The binder covers a surface of the target where alanines and leucines on one helix lie beside a second helical patch of aromatic and aliphatic side chains, with an exposed glutamate among them. Arginines sit at one end of this surface and charged loops at the other. The target is a thioredoxin domain-containing protein from Chloropicon, and the design is a 67-residue minibinder that meets it with two helices.

Target sequence: MRAPFVFPFLGGRFGKGQGRERPAPSSRGASARQLAIALADDSRCTLLSFYSPNCKLCGRIGHQVEELVEEQESHWLNLVRLNVEDEIWTPEVSYYSISYVPCLLLLDRKNRARAKSGVPKSQKVVEESLHDMLVEGRKRFGRKRASG

Starting binder: NEELEKEIDETRATAKKLFKEIAERILKLEAEGKLTEEESLSIVEKFTFHAIKMFEGLSEVKELMNQ

Structure prediction before any mutation:
């Protein structure tokens, strides 16, 4: 079992925005639209999926998350993908204390963070976290309760 | 306490409505060619991040009231 590389010094790794990765305008645009729509939406929860293009596990997990949400969860859940290498997202990365990728964060309909996936020790661990977040999230936050 | 909790919930609902209107207007200006894609995205994200902080702040007030 291998521990992921967590670099204490790299707390600023994403914050500088320096380097070879140049965010694509359409990718940034899609994420910005997804986030704004999700935060304005009173009827659905939001799953924030933090990723890096330089992360192979992020690629596999991201594909699985997109398919699952589109096919089975879109009636209660908005999906927003945020590239941590894009400096436009530095405020969100800092605010939610995102120090590893892939990282999944569930917001309820009032946009409060309710669950965050743990350190991604393996693909199986992340898949189990995703499953548990979706099952529990749908039960607790996926339907509007009466009264109110 | 009950009255304050109700006011916080109403404030959150109003803020979401206003945020939605603002975001929609900015994206409409982009569609009309009055803003570039990069301009509109930068503005929308700034409002979005401030909205995130405001909604969290409102939730924190409710939690402190229950202490």
């Amino acid at each position: 079992m291998r521990a992921p590389f967590v670099f204490p010094f790299l707390g600023g790794r994403f914050g500088k925005g320096q380097g070879r990765e140049r965010p694509a305008p359409s990718s940034r645009g899609a994420s910005a639209r997804q986030l704004a729509i999700a935060l304005a939406d009173d009827s659905r929860c939001t799953l924030l999926s933090f990723y890096s293009p330089n992360c192979k596990l992020c690629g596999r997990i991201g594909h699985q998350v997109e398919e699952l949400v589109e096919e089975q969860e879109s009636h209660w859940l908005n999906l927003v993908r945020l590239n941590v290498e894009d400096e436009i997202w530095t405020p969100e990365v800092s605010y939610y204390s995102i120090s590893y990728v892939p990282c999944l964060l569930l917001l309820d309909r009032k946009n409060r963070a309710r669950a965050k996936s743990g350190v991604p020790k393996s693909q199986k661990v992340v898949e189990e976290s995703l499953h548990d977040m979706l099952v529990e999230g749908r039960k607790r936050f996926g339907r509007k309760r009466a009264s109110g | 306490n009950e009255e304050l909790e109700k006011e916080i919930d109403e404030t959150r609902a109003t803020a979401k409505k206003l945020f939605k209107e603002i975001a929609e207007r900015i994206l409409k200006l982009e569609a009309e060619g009055k803003l570039t894609e990069e301009e509109s995205l930068s503005i929308v994200e700034k409002f979005t991040f401030h909205a995130i902080k405001m909604f969290e702040g409102l939730s924190e007030v409710k939690e402190l009231m229950n202490q």

All the structures and binding effects described here are computed, and none has been measured. Each variant is made from the baseline, meaning the best design so far, and is compared with it.

## Variant 1: Phe19His

In the binder's first helix, Phe19 rests against the target's Ala36, Leu39 and Ala40. Replacing it with histidine is predicted to destabilize the complex greatly.

The variant cannot be placed on the target with confidence, so there are no new contacts to read. A plausible explanation is that histidine's polar nitrogens give up water on this nonpolar patch without finding replacement partners. The starting design remains the baseline.

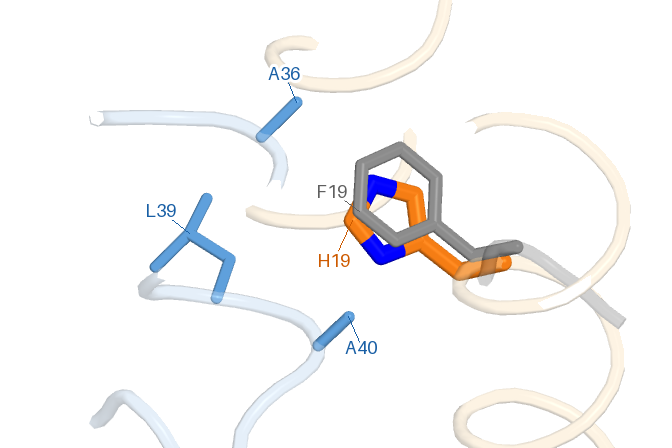
Phe19His beside target Ala36, Leu39 and Ala40, with the old side chain in gray, the new one in orange and target residues in blue. Throughout, dashed lines are the polar contacts of just the one model drawn; the description keeps to bonds found in a majority of the models.

## Variant 2: Glu45Ala

Glu45, in the binder's second helix, lies against the target's Ile88 and Trp89, with its negative charge close to that of target Glu92. The alanine variant comes out ahead in the prediction.

Ala45 still touches Ile88 and Trp89, so the benefit probably comes from removing charge repulsion while keeping nonpolar contact. Elsewhere, binder Glu30 loses its salt bridge to target Arg33, and binder Leu41 loses contact with target Ala32. Glu45Ala is carried forward.

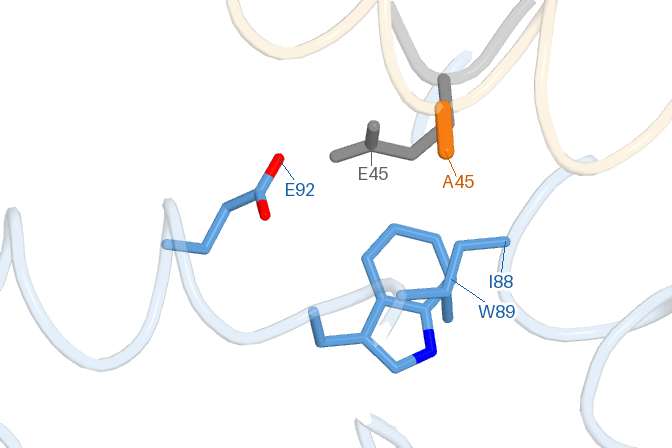
Glu45Ala with the target's Ile88, Trp89 and Glu92.

## Variant 3: Ser42Ile

The binder's Ser42, about a turn earlier in the same helix, only grazes target Ile88. Changing it to isoleucine is computed to be roughly neutral.

The larger side chain makes the same glancing contact. Added hydrophobic bulk generally helps when it becomes buried, and this position seems to offer little burial. Ser42 stays.

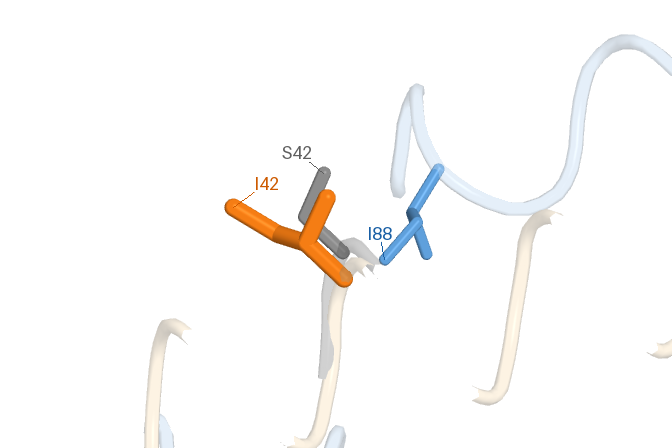
Ser42Ile near the target's Ile88.

## Variant 4: Phe19His with Ala45

Histidine again replaces binder Phe19, which in the current baseline touches target Ala36 and Ala40. The variant underperforms in silico.

This time contacts can be read, and His19 sits against target Ala36 and Leu39. Binder Glu30 regains its salt bridge to target Arg33, but binder Lys16 loses its hydrogen bonds to the target's Leu39 backbone and Asn111. The polar ring apparently fits the space while suiting its chemistry poorly, and it may disturb its neighbors too. Phe19 is kept.

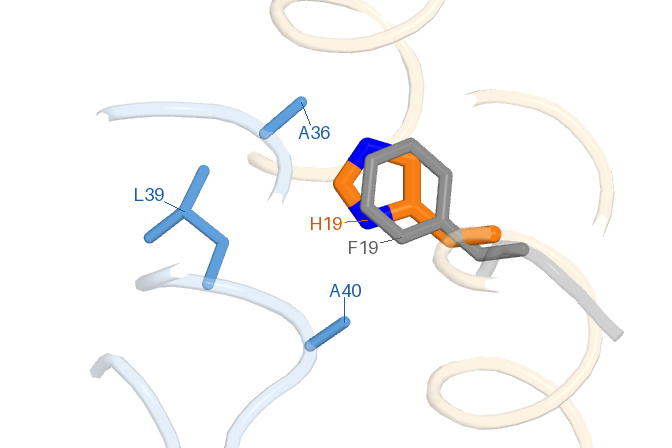
Phe19His in the Ala45 background, with target Ala36, Leu39 and Ala40.

## Variant 5: Leu41Ala

Early in the binder's second helix, Leu41 meets the target's Arg28 and Gly29. Trimming it to alanine is predicted to stabilize the complex.

Ala41 touches only Arg28. Farther away, binder Arg12 gains a hydrogen bond to the backbone of target Lys110, and the salt bridge from binder Glu30 to target Arg33 returns. These distant gains suggest that a smaller side chain lets the whole binder settle more comfortably. Leu41Ala joins Glu45Ala in the baseline.

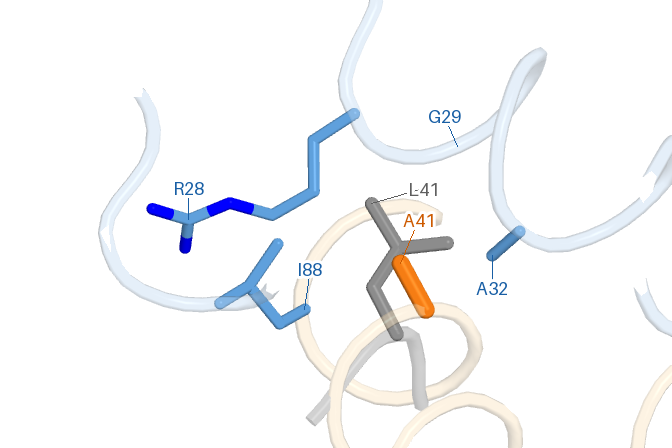
Leu41Ala with target Arg28, Gly29, Ala32 and Ile88.

## Variant 6: Thr48Ser

Thr48, midway along the binder's second helix, leans on target Leu35 and Leu39. A change to serine, which keeps the hydroxyl and drops a methyl group, is computed to be favorable.

Ser48 contacts Leu35 alone. Binder Lys16 now touches target Asp42 without forming a salt bridge, and binder Glu63 loses some packing against target Arg112. The contacts do not explain the gain, although the methyl group may have crowded a tight spot. Thr48Ser enters the baseline.

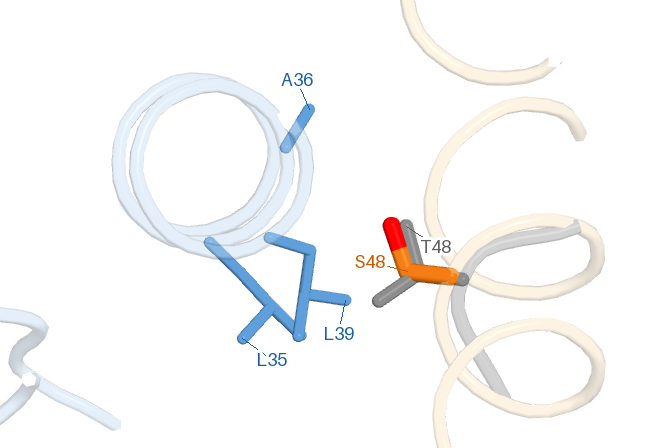
Thr48Ser beside target Leu35, Ala36 and Leu39.

## Variant 7: Val44Leu

Binder Val44 faces target Ala32 from the second helix. With leucine in its place, the design comes out about level in the prediction.

Leu44 keeps the Ala32 contact, and binder Glu63 recovers its packing against target Arg112. There seems to be room for a slightly longer nonpolar side chain but little to gain from it. The baseline keeps Val44.

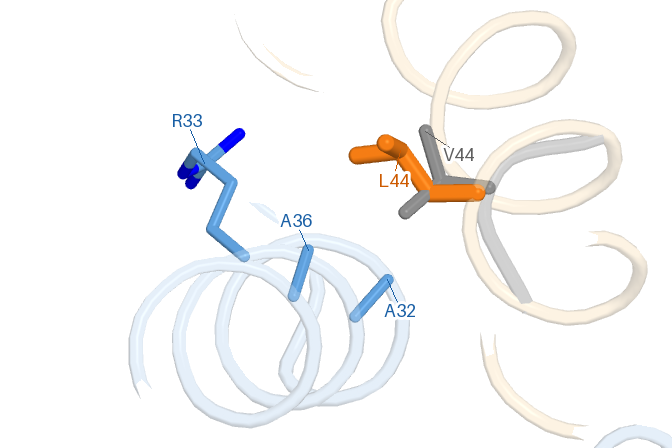
Val44Leu with target Ala32, Arg33 and Ala36.

## Variant 8: Val61Met

Near the end of the binder's second helix, Val61 has no persistent contact with the target. A methionine here performs much like the baseline in silico.

Met61 also finds no lasting partner on the target, which probably accounts for the neutral result. Binder Lys53 picks up a contact with target Tyr95, with no evident benefit. The change is not kept.

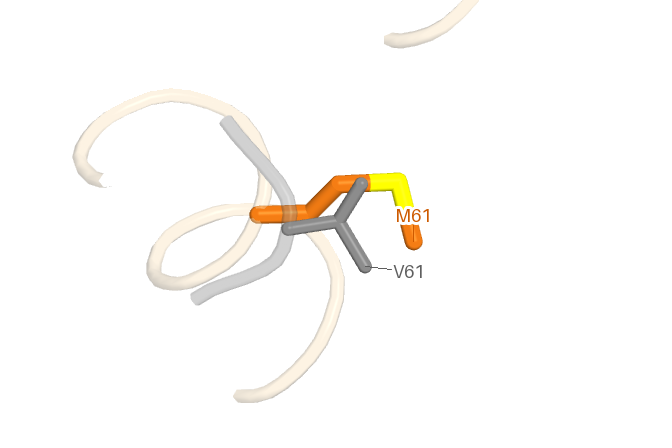
Val61Met, with no target residue near enough to be drawn.

## Variant 9: Phe19Tyr

Tyrosine adds a hydroxyl to the ring of binder Phe19, which covers target Ala36, Leu39 and Ala40. This variant comes out behind in the prediction.

Tyr19 touches the same residues, so the contacts alone do not show the cause. Together with the histidine results, the outcome suggests a cost for placing a polar group on this patch. Phe19 stays.

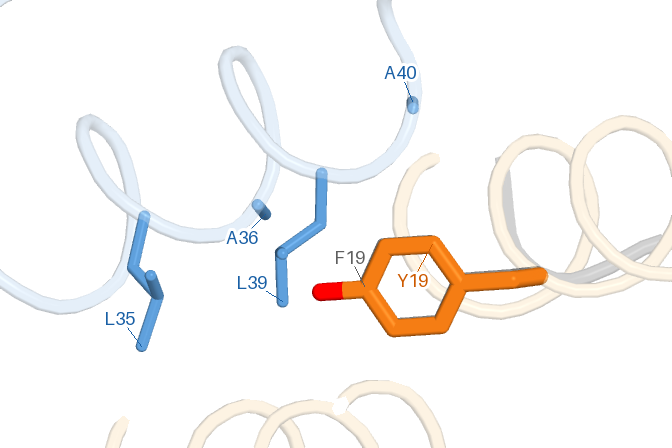
Phe19Tyr with target Leu35, Ala36, Leu39 and Ala40.

## Variant 10: Ser48Asp

The binder's Ser48 touches target Leu35. Substituting aspartate is computed to be unfavorable.

Asp48 reaches target Leu35, Ala36 and Leu39, and is modelled with a hydrogen bond to the Ala36 backbone. Binder Lys16 gains hydrogen bonds to the backbones of target Asp41 and Arg109, binder Ile52 meets target Glu92, and binder Glu37 leaves target Gly29.

Added contacts can mislead, since the cost of burying a carboxylate among leucines probably outweighs them. Serine remains, and its advantage over both threonine and aspartate suggests a site suited to something small and uncharged.

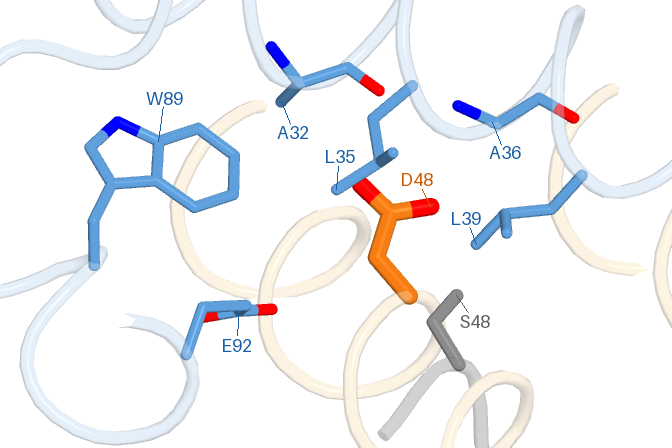
Ser48Asp among target Ala32, Leu35, Ala36, Leu39, Trp89 and Glu92.

## Variant 11: Glu37Ser

At the start of the binder's second helix, Glu37 lies against target Gly29. Shortening it to serine leaves the predicted stability essentially unchanged.

Ser37 has no consistent target contact. Binder Arg12 moves near the like charge of target Lys110, while binder Lys53 gains contact with target Tyr95. The Gly29 contact appears to contribute little, and the baseline retains Glu37.

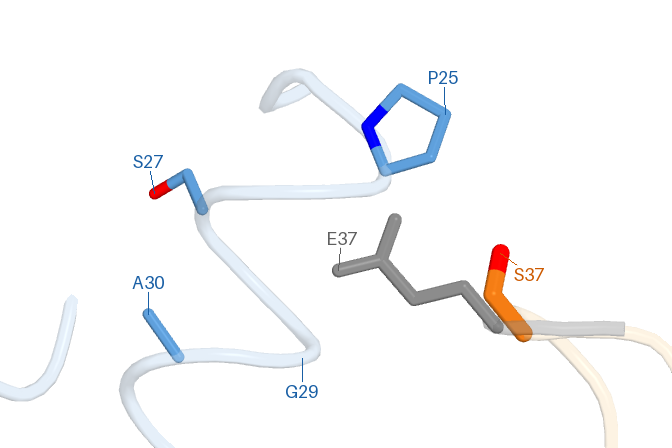
Glu37Ser near target Pro25, Ser27, Gly29 and Ala30.

## Variant 12: Glu56Pro

Glu56, within the binder's second helix, forms a salt bridge with target Arg112. The proline variant comes out far behind in the prediction.

Pro56 loses the salt bridge and merely brushes target Tyr95. In the binder's first helix, Arg12 stops packing against target Lys110 and approaches the like charge of target Arg112. Binder Lys16 trades its hydrogen bonds to target Leu39 and Asn111 for the backbone of target Arg109, and binder Ile52 gains contact with target Glu92.

Proline lacks the backbone NH that a helix uses for hydrogen bonding, so distortion probably adds to the loss of the charge pair. This variant cannot separate those effects. Glu56 is kept.

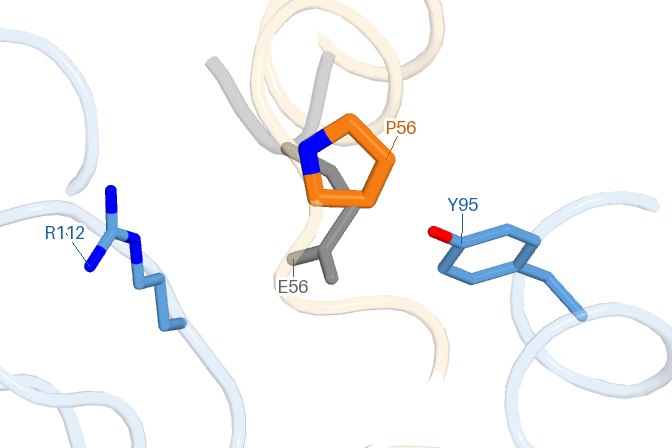
Glu56Pro with target Tyr95 and Arg112.

## Variant 13: Phe19Val

Valine removes the aromatic ring with which binder Phe19 covers target Ala36, Leu39 and Ala40. The change is computed to be about neutral.

Val19 keeps Ala36 and Ala40 but no longer reaches Leu39. Binder Lys16 shifts its hydrogen bonds from target Leu39 and Asn111 to the backbones of target Asp41 and Arg109. Binder Lys20 leaves target Ala40, and binder Arg12 nears the positive charge of target Lys110.

Because valine is tolerated where histidine and tyrosine are not, nonpolar character seems to matter more here than size or aromaticity. With no clear gain, Phe19 remains.

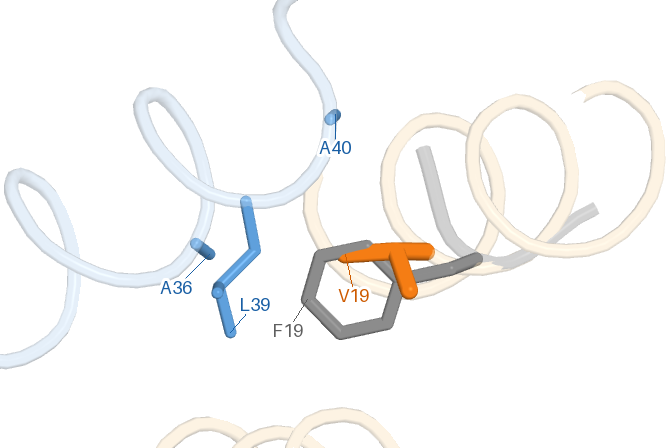
Phe19Val beside target Ala36, Leu39 and Ala40.

## Variant 14: Phe49Lys

From the middle of the binder's second helix, Phe49 lies across target Pro91, Glu92 and Tyr95. Lysine at this position is predicted to destabilize the complex severely.

No reliable bound arrangement emerges. Although lysine could in principle pair with Glu92, its flexible, charged chain is probably a poor substitute for a broad ring against proline and tyrosine. The baseline keeps Phe49.

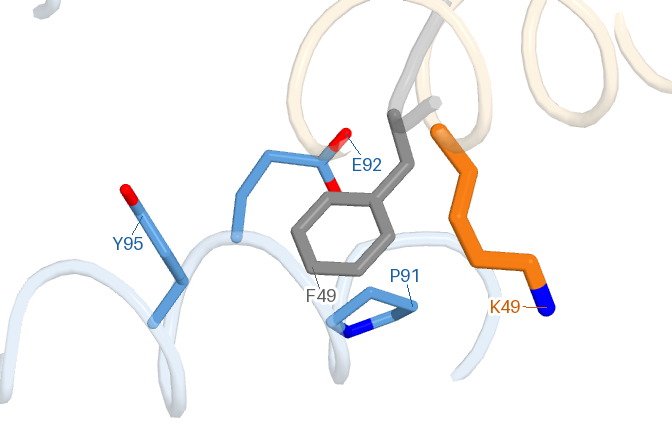
Phe49Lys with target Pro91, Glu92 and Tyr95.

## Variant 15: Ala41Lys

Binder Ala41 sits against target Arg28. Lengthening it to lysine gives a variant that underperforms by a wide margin in silico.

Lys41 touches target Gly29 instead, while binder Glu37 loses its own contact there. Binder Lys16 gains hydrogen bonds to the backbones of target Asp41 and Arg109, and binder Lys53 meets target Tyr95. Lysine likely restores the crowding inferred for leucine and adds a positive charge near the target's arginine. Ala41 stays.

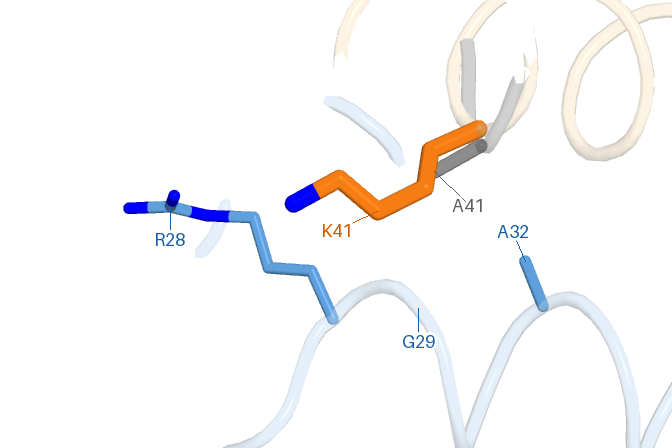
Ala41Lys beside target Arg28, Gly29 and Ala32.

## Variant 16: Ile52Met

Ile52, in the binder's second helix, bridges the target's helical patches by touching Leu39 and Tyr95. Exchanging it for methionine is computed to be unfavorable.

Met52 keeps Leu39 but swaps Tyr95 for target Glu92 and Tyr96. Binder Lys53 now touches Tyr95, and binder Glu37 gains contact with target Pro25 and a hydrogen bond to the backbone of target Ser26. The compact, branched isoleucine may simply fill this space better than a longer, more flexible chain. Ile52 is retained.

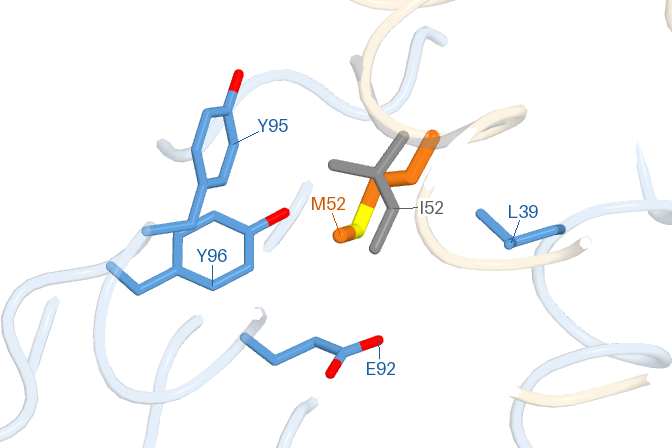
Ile52Met among target Leu39, Glu92, Tyr95 and Tyr96.

## The resulting design

The best design overall is Leu41Ala/Glu45Ala/Thr48Ser. It comes out far ahead of the starting binder in the prediction, and its interface is modelled with confidence. Each retained change makes a side chain on the second helix smaller.

Final binder: NEELEKEIDETRATAKKLFKEIAERILKLEAEGKLTEEESASIVAKFSFHAIKMFEGLSEVKELMNQ

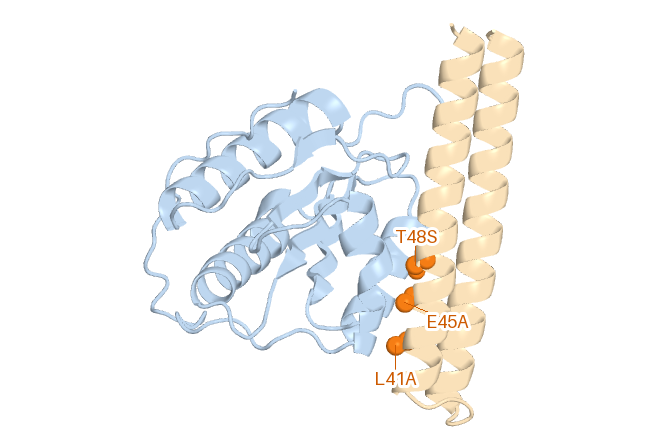
The whole final complex, with the target in pale blue, the binder in pale orange and the side chains changed by Leu41Ala/Glu45Ala/Thr48Ser as orange spheres.

## What this target wants from a binder

The predictions favor a nonpolar center built on binder positions 19, 49 and 52. Position 19 takes phenylalanine or valine against the target's Ala36 and Ala40. Phenylalanine suits position 49, over target Pro91 and Tyr95, and isoleucine is preferred to methionine at 52, between target Leu39 and Tyr95.

Alongside that center, they favor small, uncharged binder residues: alanine at 41 by target Arg28, alanine at 45 by target Ile88 and Trp89, and serine at 48 by target Leu35. Binder positions 37, 42, 44 and 61 appear indifferent to the substitutions tried.

Polar contacts line the modelled rim. Binder Glu38 pairs with target Arg28, binder Glu56 and Glu63 pair with target Arg112, and binder Arg12 and Lys16 form hydrogen bonds to the target's Lys110 and Asn111, respectively. No variant isolates the value of any of these.

The predictions argue against polar rings at binder position 19, bulk or positive charge at 41, negative charge at 45 or 48, lysine in place of the ring at 49, and proline within the helix at 56.